The target is an ABM domain-containing protein from an unclassified Novosphingobium.

Target sequence: MDLLIKHYVLRAKEGAAEALLAELGRLSELLSALDGVVGVDIWQDEADANRCIFIERWQSAAHYAEGSQRIDKAAFKALIAHLGAPPEVSTLNARGVGEG

Starting minibinder sequence: GAEEAVQALFDEYPNMKDEILGFIPAELRKNATLVKISDDRFEILDKDGKILYRLTVEQEAEDRFKVTIEKEGKPPKSFIIFLLN

Modelled complex:
Amino acid sequence: MDLLIKHYVLRAKEGAAEALLAELGRLSELLSALDGVVGVDIWQDEADANRCIFIERWQSAAHYAEGSQRIDKAAFKALIAHLGAPPEVSTLNARGVGEG
Amino acid sequence: GAEEAVQALFDEYPNMKDEILGFIPAELRKNATLVKISDDRFEILDKDGKILYRLTVEQEAEDRFKVTIEKEGKPPKSFIIFLLN
């Protein structure tokens, strides 16, 4: 199954890393309740605590298109308050190596 | 809209590390000009009118815009801009 991956790089304002991680955890819970979300990962850079990676794994692009519109804007407002830069986004398709 | 999202990216994140994010450094922005090419395409010019970056905007939701920045010789990078009330 070829998942659709949304990969975000997030940068907290100085001093806001723990608050950002808390809001990402809340967003992860909201996303996990949506149809078609296979998983969510939150990673923090070991060398720079203000740098976080947020990964959404979706069953398909169609699930993403429908589901992403259902997230409450208030969740994004709370998260944005802790950002020191706009999130960088990449859209990726999972591929099976050697499975062709 | 798209112009507002690009202007926000251009103006509101001055302390971004160019090396890591590919953002426009603050000192470059002081001498650079944002030019609208179309409803969803923009350019950032240096003081001499040379194109530094090309930007494309896609609206993903009512208040959410994806801005893709391209610099010749470098892979494009995309950023999410929220225009919340």

Every structure and every effect on binding described here is a computed prediction, not a measurement.

How does Y13I+L21Y+K77M look for binding? Very poor: predicted binding deteriorates sharply, so the starting sequence remains the working design. The binder's loop residue Y13 originally rests against target G84, A85 and P86, while binder K77 only grazes target E88 and binder L21 has no lasting contact. The mutant cannot be placed reliably on the target. Losing the aromatic ring is a plausible cause, but the three substitutions cannot be judged separately.

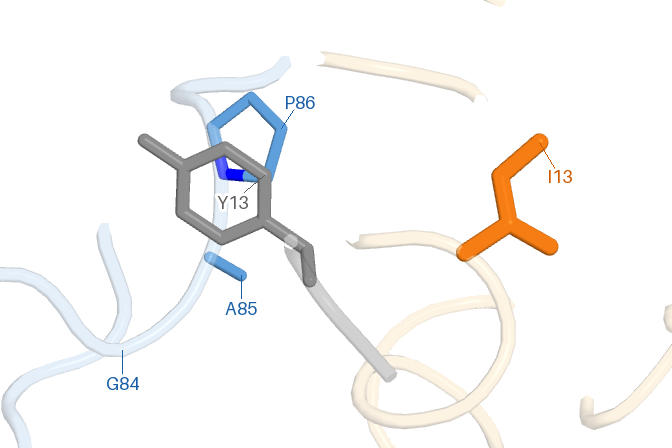
Y13I is overlaid on the earlier pose beside target G84, A85 and P86, with the old side chain gray, the new one orange and target residues blue. These views use one predicted model apiece and draw its polar contacts as dashes; a bond that most other predictions lack is treated as absent in the text.

Does M16L+I80M+F82R increase binding, decrease it or leave it unchanged? Predicted binding decreases greatly, and the mutant is dropped. In the working design, M16 touches target P86, binder I80 makes a backbone hydrogen bond to target P87 and leans on V89, and binder F82 lies against target F76 and I80. No dependable arrangement emerges afterward. A charged arginine facing that hydrophobic pair is one suspect, though its companions may contribute.

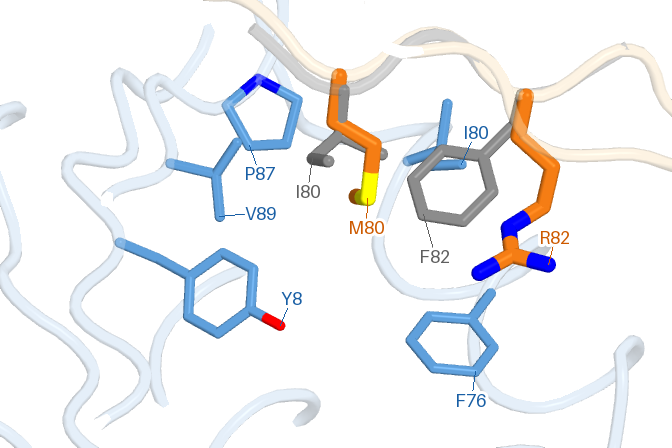
I80M and F82R are shown with target Y8, F76, I80, P87 and V89.

Verdict on I24N? Beneficial, by prediction, and this mutant becomes the working design. Position 24 sits in a binder loop, and neither isoleucine nor asparagine keeps contact with the target, so the contacts do not explain the gain. A polar side chain may simply suit this loop better.

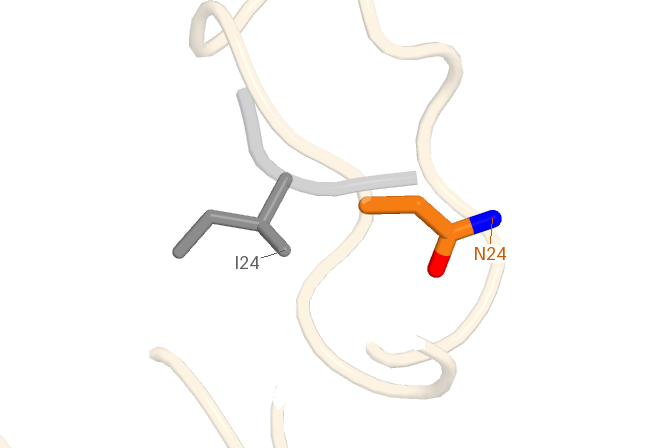
I24N is shown with no target residue near enough to draw.

How does F82L look? Unremarkable, with modelled binding about the same, so phenylalanine stays. Leucine occupies the same spot on the binder's fifth strand, against the target's helical F76 and I80, although neighboring binder I81 loses its contact with target P86. This patch apparently accepts a sizeable hydrophobic side chain without requiring a ring.

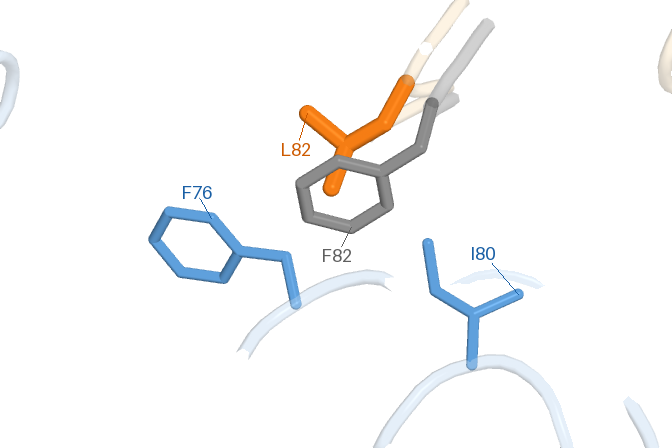
F82L appears beside target F76 and I80.

Is binding increased, decreased or unchanged by E60R? Heavily decreased in the prediction, and glutamate is kept. From the binder's third strand, E60 hydrogen-bonds to target Y64; with arginine, the binder finds no convincing position. The substitution lengthens the side chain and reverses its charge near target K6, so crowding or repulsion could be responsible.

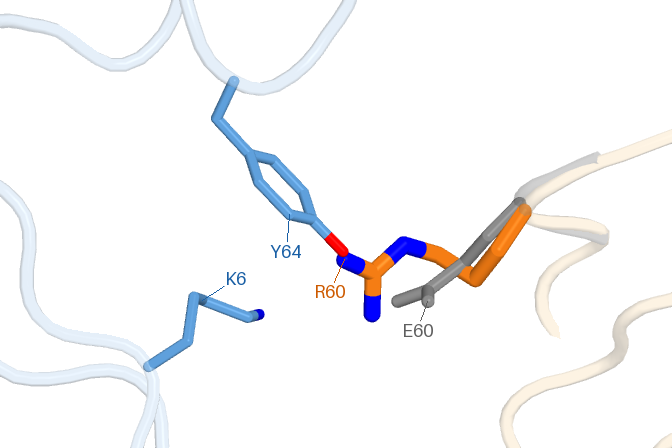
E60R is superimposed on the earlier pose, with target K6 and Y64.

What is the verdict on K77R? Neutral for computed binding, and the working design keeps its lysine. That lysine, on the fifth strand, only brushes target E88, whereas arginine settles against it and forms a salt bridge. The new interaction brings no clear gain, perhaps because pairing charges at a protein surface costs them favorable interactions with water.

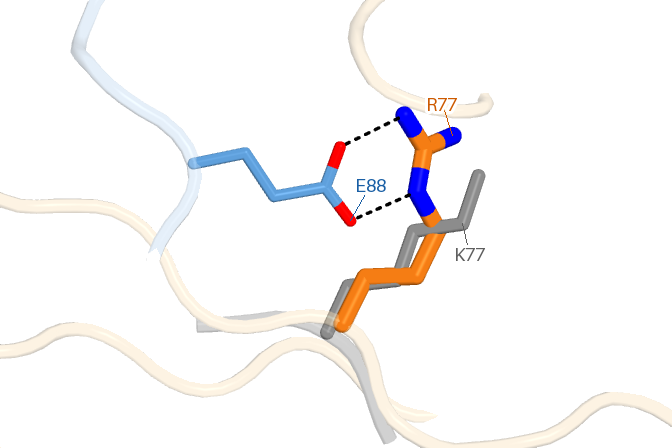
Binder substitution K77R is shown next to target E88.

How does binding fare with F82E? Badly: it is predicted to fall steeply, and the substitution is rejected. Phenylalanine covers target F76 and I80, but the glutamate mutant has no well-defined place on the target. Set this beside the tolerated leucine and the unsuccessful mutant containing arginine. Together they suggest that the patch needs a nonpolar partner and offers little to compensate a buried charge.

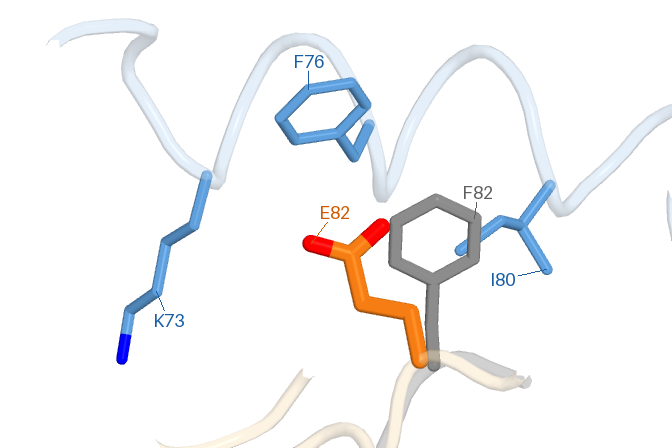
F82E is laid over the earlier pose near target K73, F76 and I80.

Does N31D+S78V+N85Q raise binding, lower it or leave it alone? It lowers predicted binding a great deal, and none of the three is kept. On the binder's fifth strand, V78 preserves serine's backbone hydrogen bond with target V89 and adds packing there. Binder Q85 gains a backbone hydrogen bond to target K77, and the binder's own K77 gains a salt bridge with target E88. Position 31, in the binder's second helix, has no stable contact before or after. These contacts leave the loss unexplained, and they show that a busier interface can belong to a poorer design.

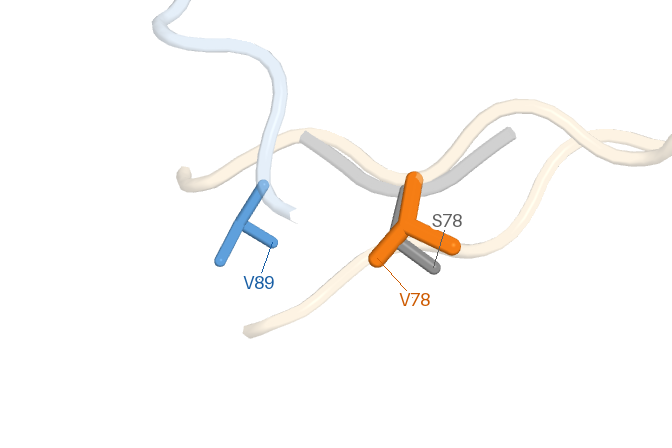
S78V is drawn alongside target V89.

Verdict on Y13V+D63V+F79M? Strongly detrimental as modelled, so the working design stands. All three original residues meet the target: Y13 covers the G84 to P86 loop, D63 forms a salt bridge with target K73, and F79 presses on target P86 and E88. The mutant yields no trustworthy complex. It gives up two rings and a charge at once, and any of those losses might matter.

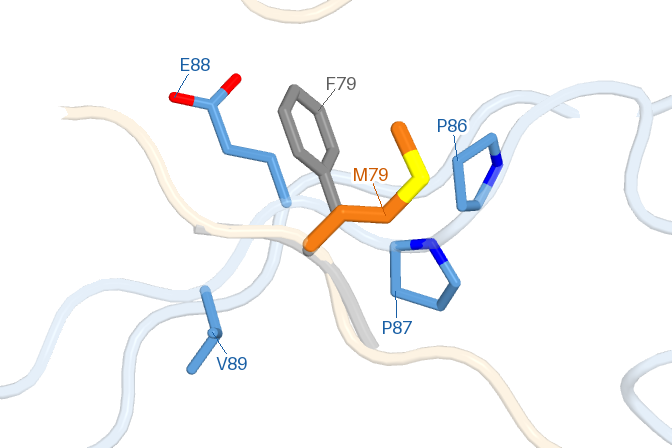
F79M is placed on the earlier pose with target P86, P87, E88 and V89.

How does Y13R+I20G+S78V look for binding? Very poor, with a large predicted loss, and it is set aside. Beforehand, binder Y13 meets the target's G84 to P86 loop, binder I20 touches target R11, and binder S78 pairs with the backbone of target V89. Afterward the binder's placement is too uncertain to read contacts from. Changes at 13 and 78 have both appeared in unsuccessful mutants already, but always in company, so the blame cannot be assigned.

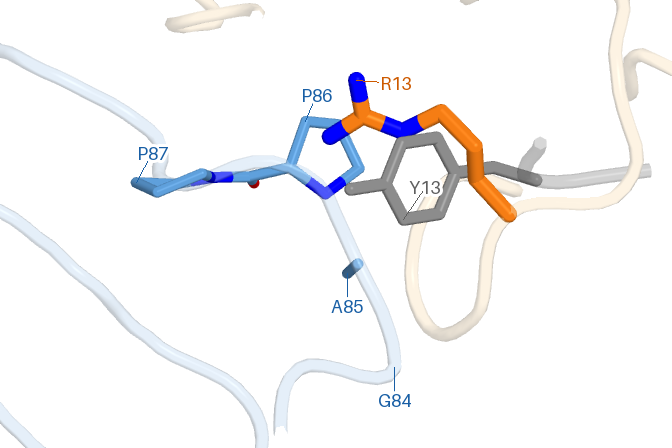
Y13R is overlaid on the earlier pose beside target G84, A85, P86 and P87.

Should we class binding after F79K as increased, decreased or unchanged? Decreased, and by a wide computed margin, so F79 stays. This ring projects from the binder's fifth strand onto target P86 and E88. Lysine might seem a natural partner for that glutamate, yet the mutant has no reliable docked position. Broad nonpolar packing against the proline is probably worth more than a possible charge pair.

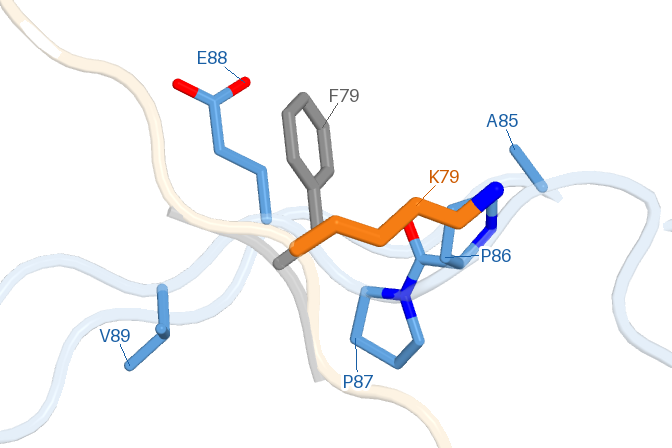
F79K is superimposed on the earlier pose along target A85 through V89.

And the verdict on E60Y+K77E+L84A? Severely detrimental to predicted binding, and the mutant is discarded. In the working design, E60 hydrogen-bonds to target Y64, binder K77 skims target E88, and the binder's loop residue L84 nestles against target K73, F76 and K77. No clear binding geometry remains. A smaller side chain at 84, an acid near target E88 and the missing acid at 60 are all possible causes.

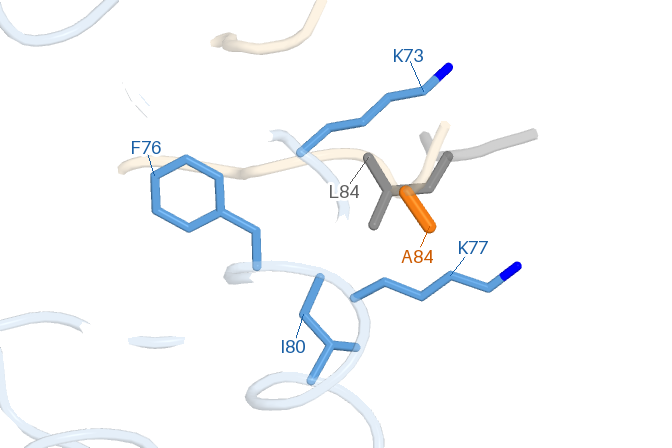
L84A is set on the earlier pose with target K73, F76, K77 and I80.

How does F79D look? Very poor: modelled binding deteriorates markedly, and phenylalanine is retained. With a short, charged aspartate replacing the ring that lies on target P86 and E88, the binder cannot be positioned with confidence. Repulsion from target E88 may contribute, but lysine fares badly too, so the simpler inference is that this site needs nonpolar surface.

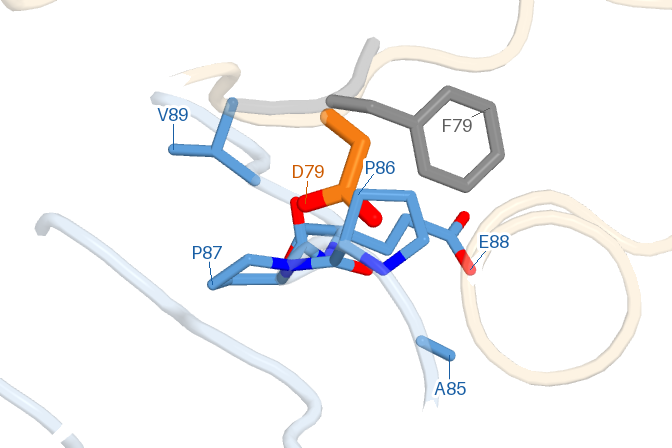
F79D is laid over the earlier pose along target A85 through V89.

Does binding go up, go down or hold with Y13Q+R64K+S78T? It is predicted to go far down, and the working design is unchanged. Glutamine at 13 fails to maintain tyrosine's contacts with the target loop. On the binder's fourth strand, R64 hydrogen-bonds to and rests on target Y8, while K64 bonds to target Y64 instead. Binder T78 keeps the backbone bond to target V89 and adds packing, but binder K66 loses its own contact with that valine. The uncovered loop is a reasonable explanation, though this mutant does not isolate it.

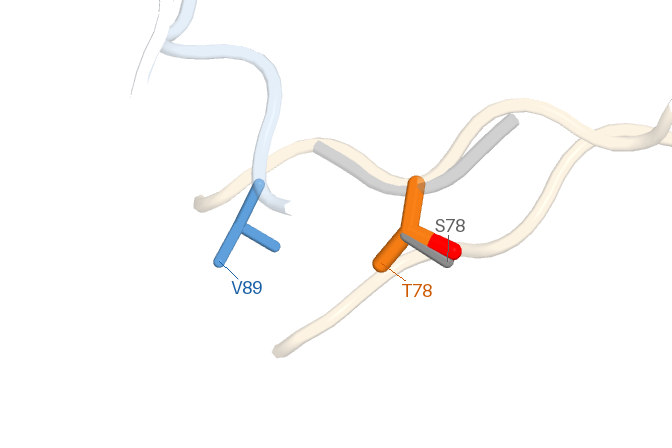
S78T appears next to target V89.

Verdict on E60D? Neutral in the prediction, so E60 remains. The shorter aspartate gives up the hydrogen bond to target Y64 and makes only glancing contact with it and target Q69, while binder N85 gains a backbone hydrogen bond to target K77. Compared with E60R, this suggests that charge or size at position 60 matters more than that particular hydrogen bond.

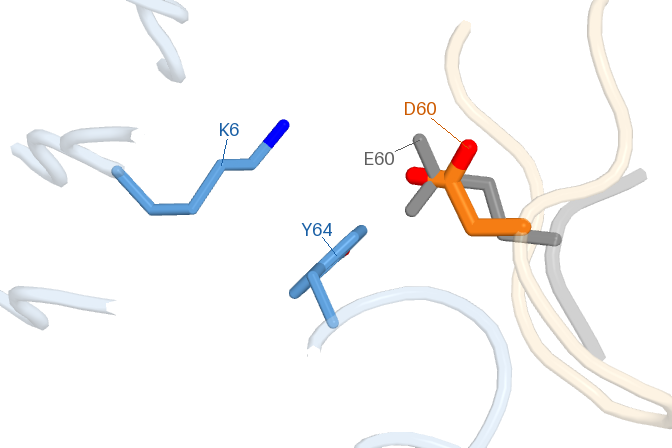
E60D is shown with target K6 and Y64.

How does R64I look for binding? Unremarkable: expected binding hardly moves, and arginine stays. Isoleucine trades the hydrogen bond and packing with target Y8 for hydrophobic contact with target F76. Elsewhere, binder F82 picks up target P87 and binder M16 lets go of target P86. The gains and losses may roughly cancel.

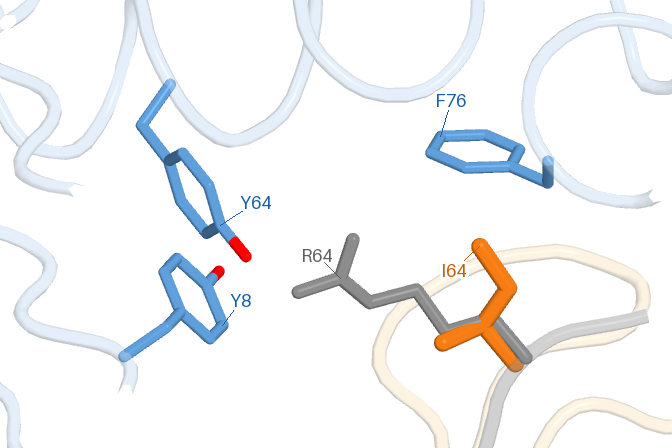
R64I is drawn among target Y8, Y64 and F76.

Does I81F increase binding, decrease it or leave it unchanged? Predicted binding decreases, plainly though not drastically, and isoleucine is kept. Both side chains reach target P86 from the binder's fifth strand, so the contacts do not account for the difference. The larger, more rigid ring may fit less comfortably among the other binder residues around that proline.

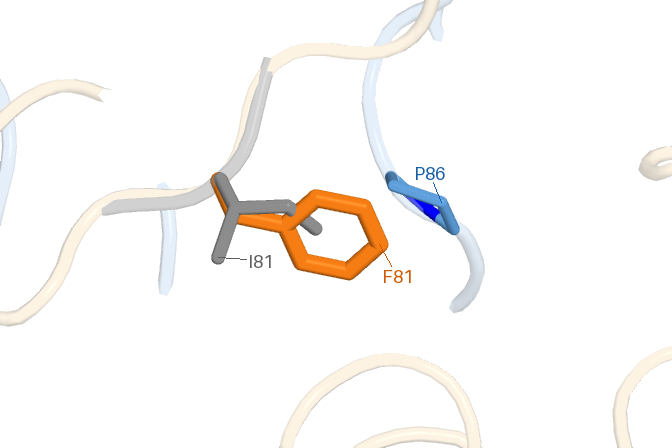
I81F is shown beside target P86.

Verdict on Y13F+D18E+I20G? Beneficial for predicted binding, and all three loop substitutions enter the working design. Binder F13 keeps tyrosine's contacts with target G84, A85 and P86 and also reaches target L83. Binder position 18 has no persistent contact in either form, and G20 gives up isoleucine's contact with target R11. Keeping the ring while shedding its hydroxyl plausibly suits this nonpolar target loop, but the credit belongs to the combination. Notice that I20G also appears in an earlier, much poorer mutant, so it does not decide the outcome alone.

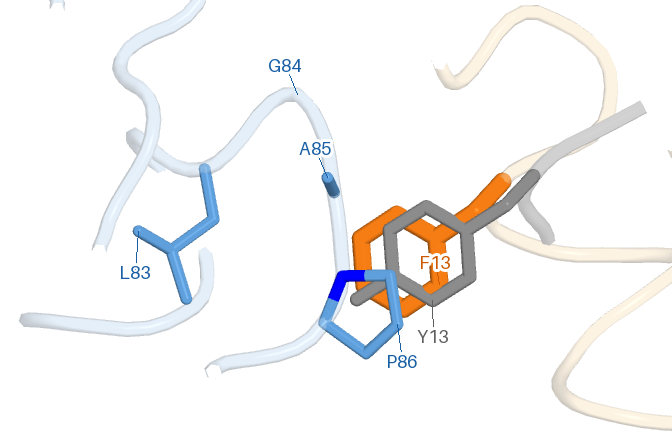
Y13F is shown with target L83, G84, A85 and P86.

The best design overall carries Y13F+D18E+I20G+I24N and is predicted to bind far better than the starting one, with a confidently modelled interface.

Final sequence: GAEEAVQALFDEFPNMKEEGLGFNPAELRKNATLVKISDDRFEILDKDGKILYRLTVEQEAEDRFKVTIEKEGKPPKSFIIFLLN

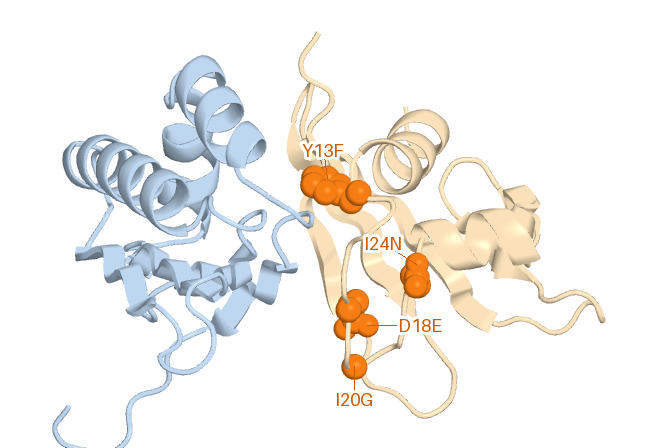
The whole final complex shows the target in pale blue and the binder in pale orange, with side chains that differ from the start as orange spheres.

What, then, does this target want from a binder? The predictions favor a strand that pairs with the target's backbone, binder S78 with target V89 and binder I80 with target P87. They also favor a nonpolar cluster around target P86, supplied by binder L9, F13, M16, F79 and I81. Within it, aromatic rings do best at 13 and 79, and isoleucine does better than phenylalanine at 81. Against the target's helix, binder position 82 needs a hydrophobic side chain, phenylalanine or leucine, to cover target F76 and I80, with binder L84 alongside on target K77.

Among the polar positions, the best design keeps binder D63 paired with target K73. Either acid serves at binder position 60, lysine or arginine at 77, and arginine or isoleucine at 64. The predictions disfavor charges at 79 or 82 and arginine at 60. Mutants that remove the ring at 13 or put a branched residue at 78 also fare badly, although that evidence comes only from combined substitutions.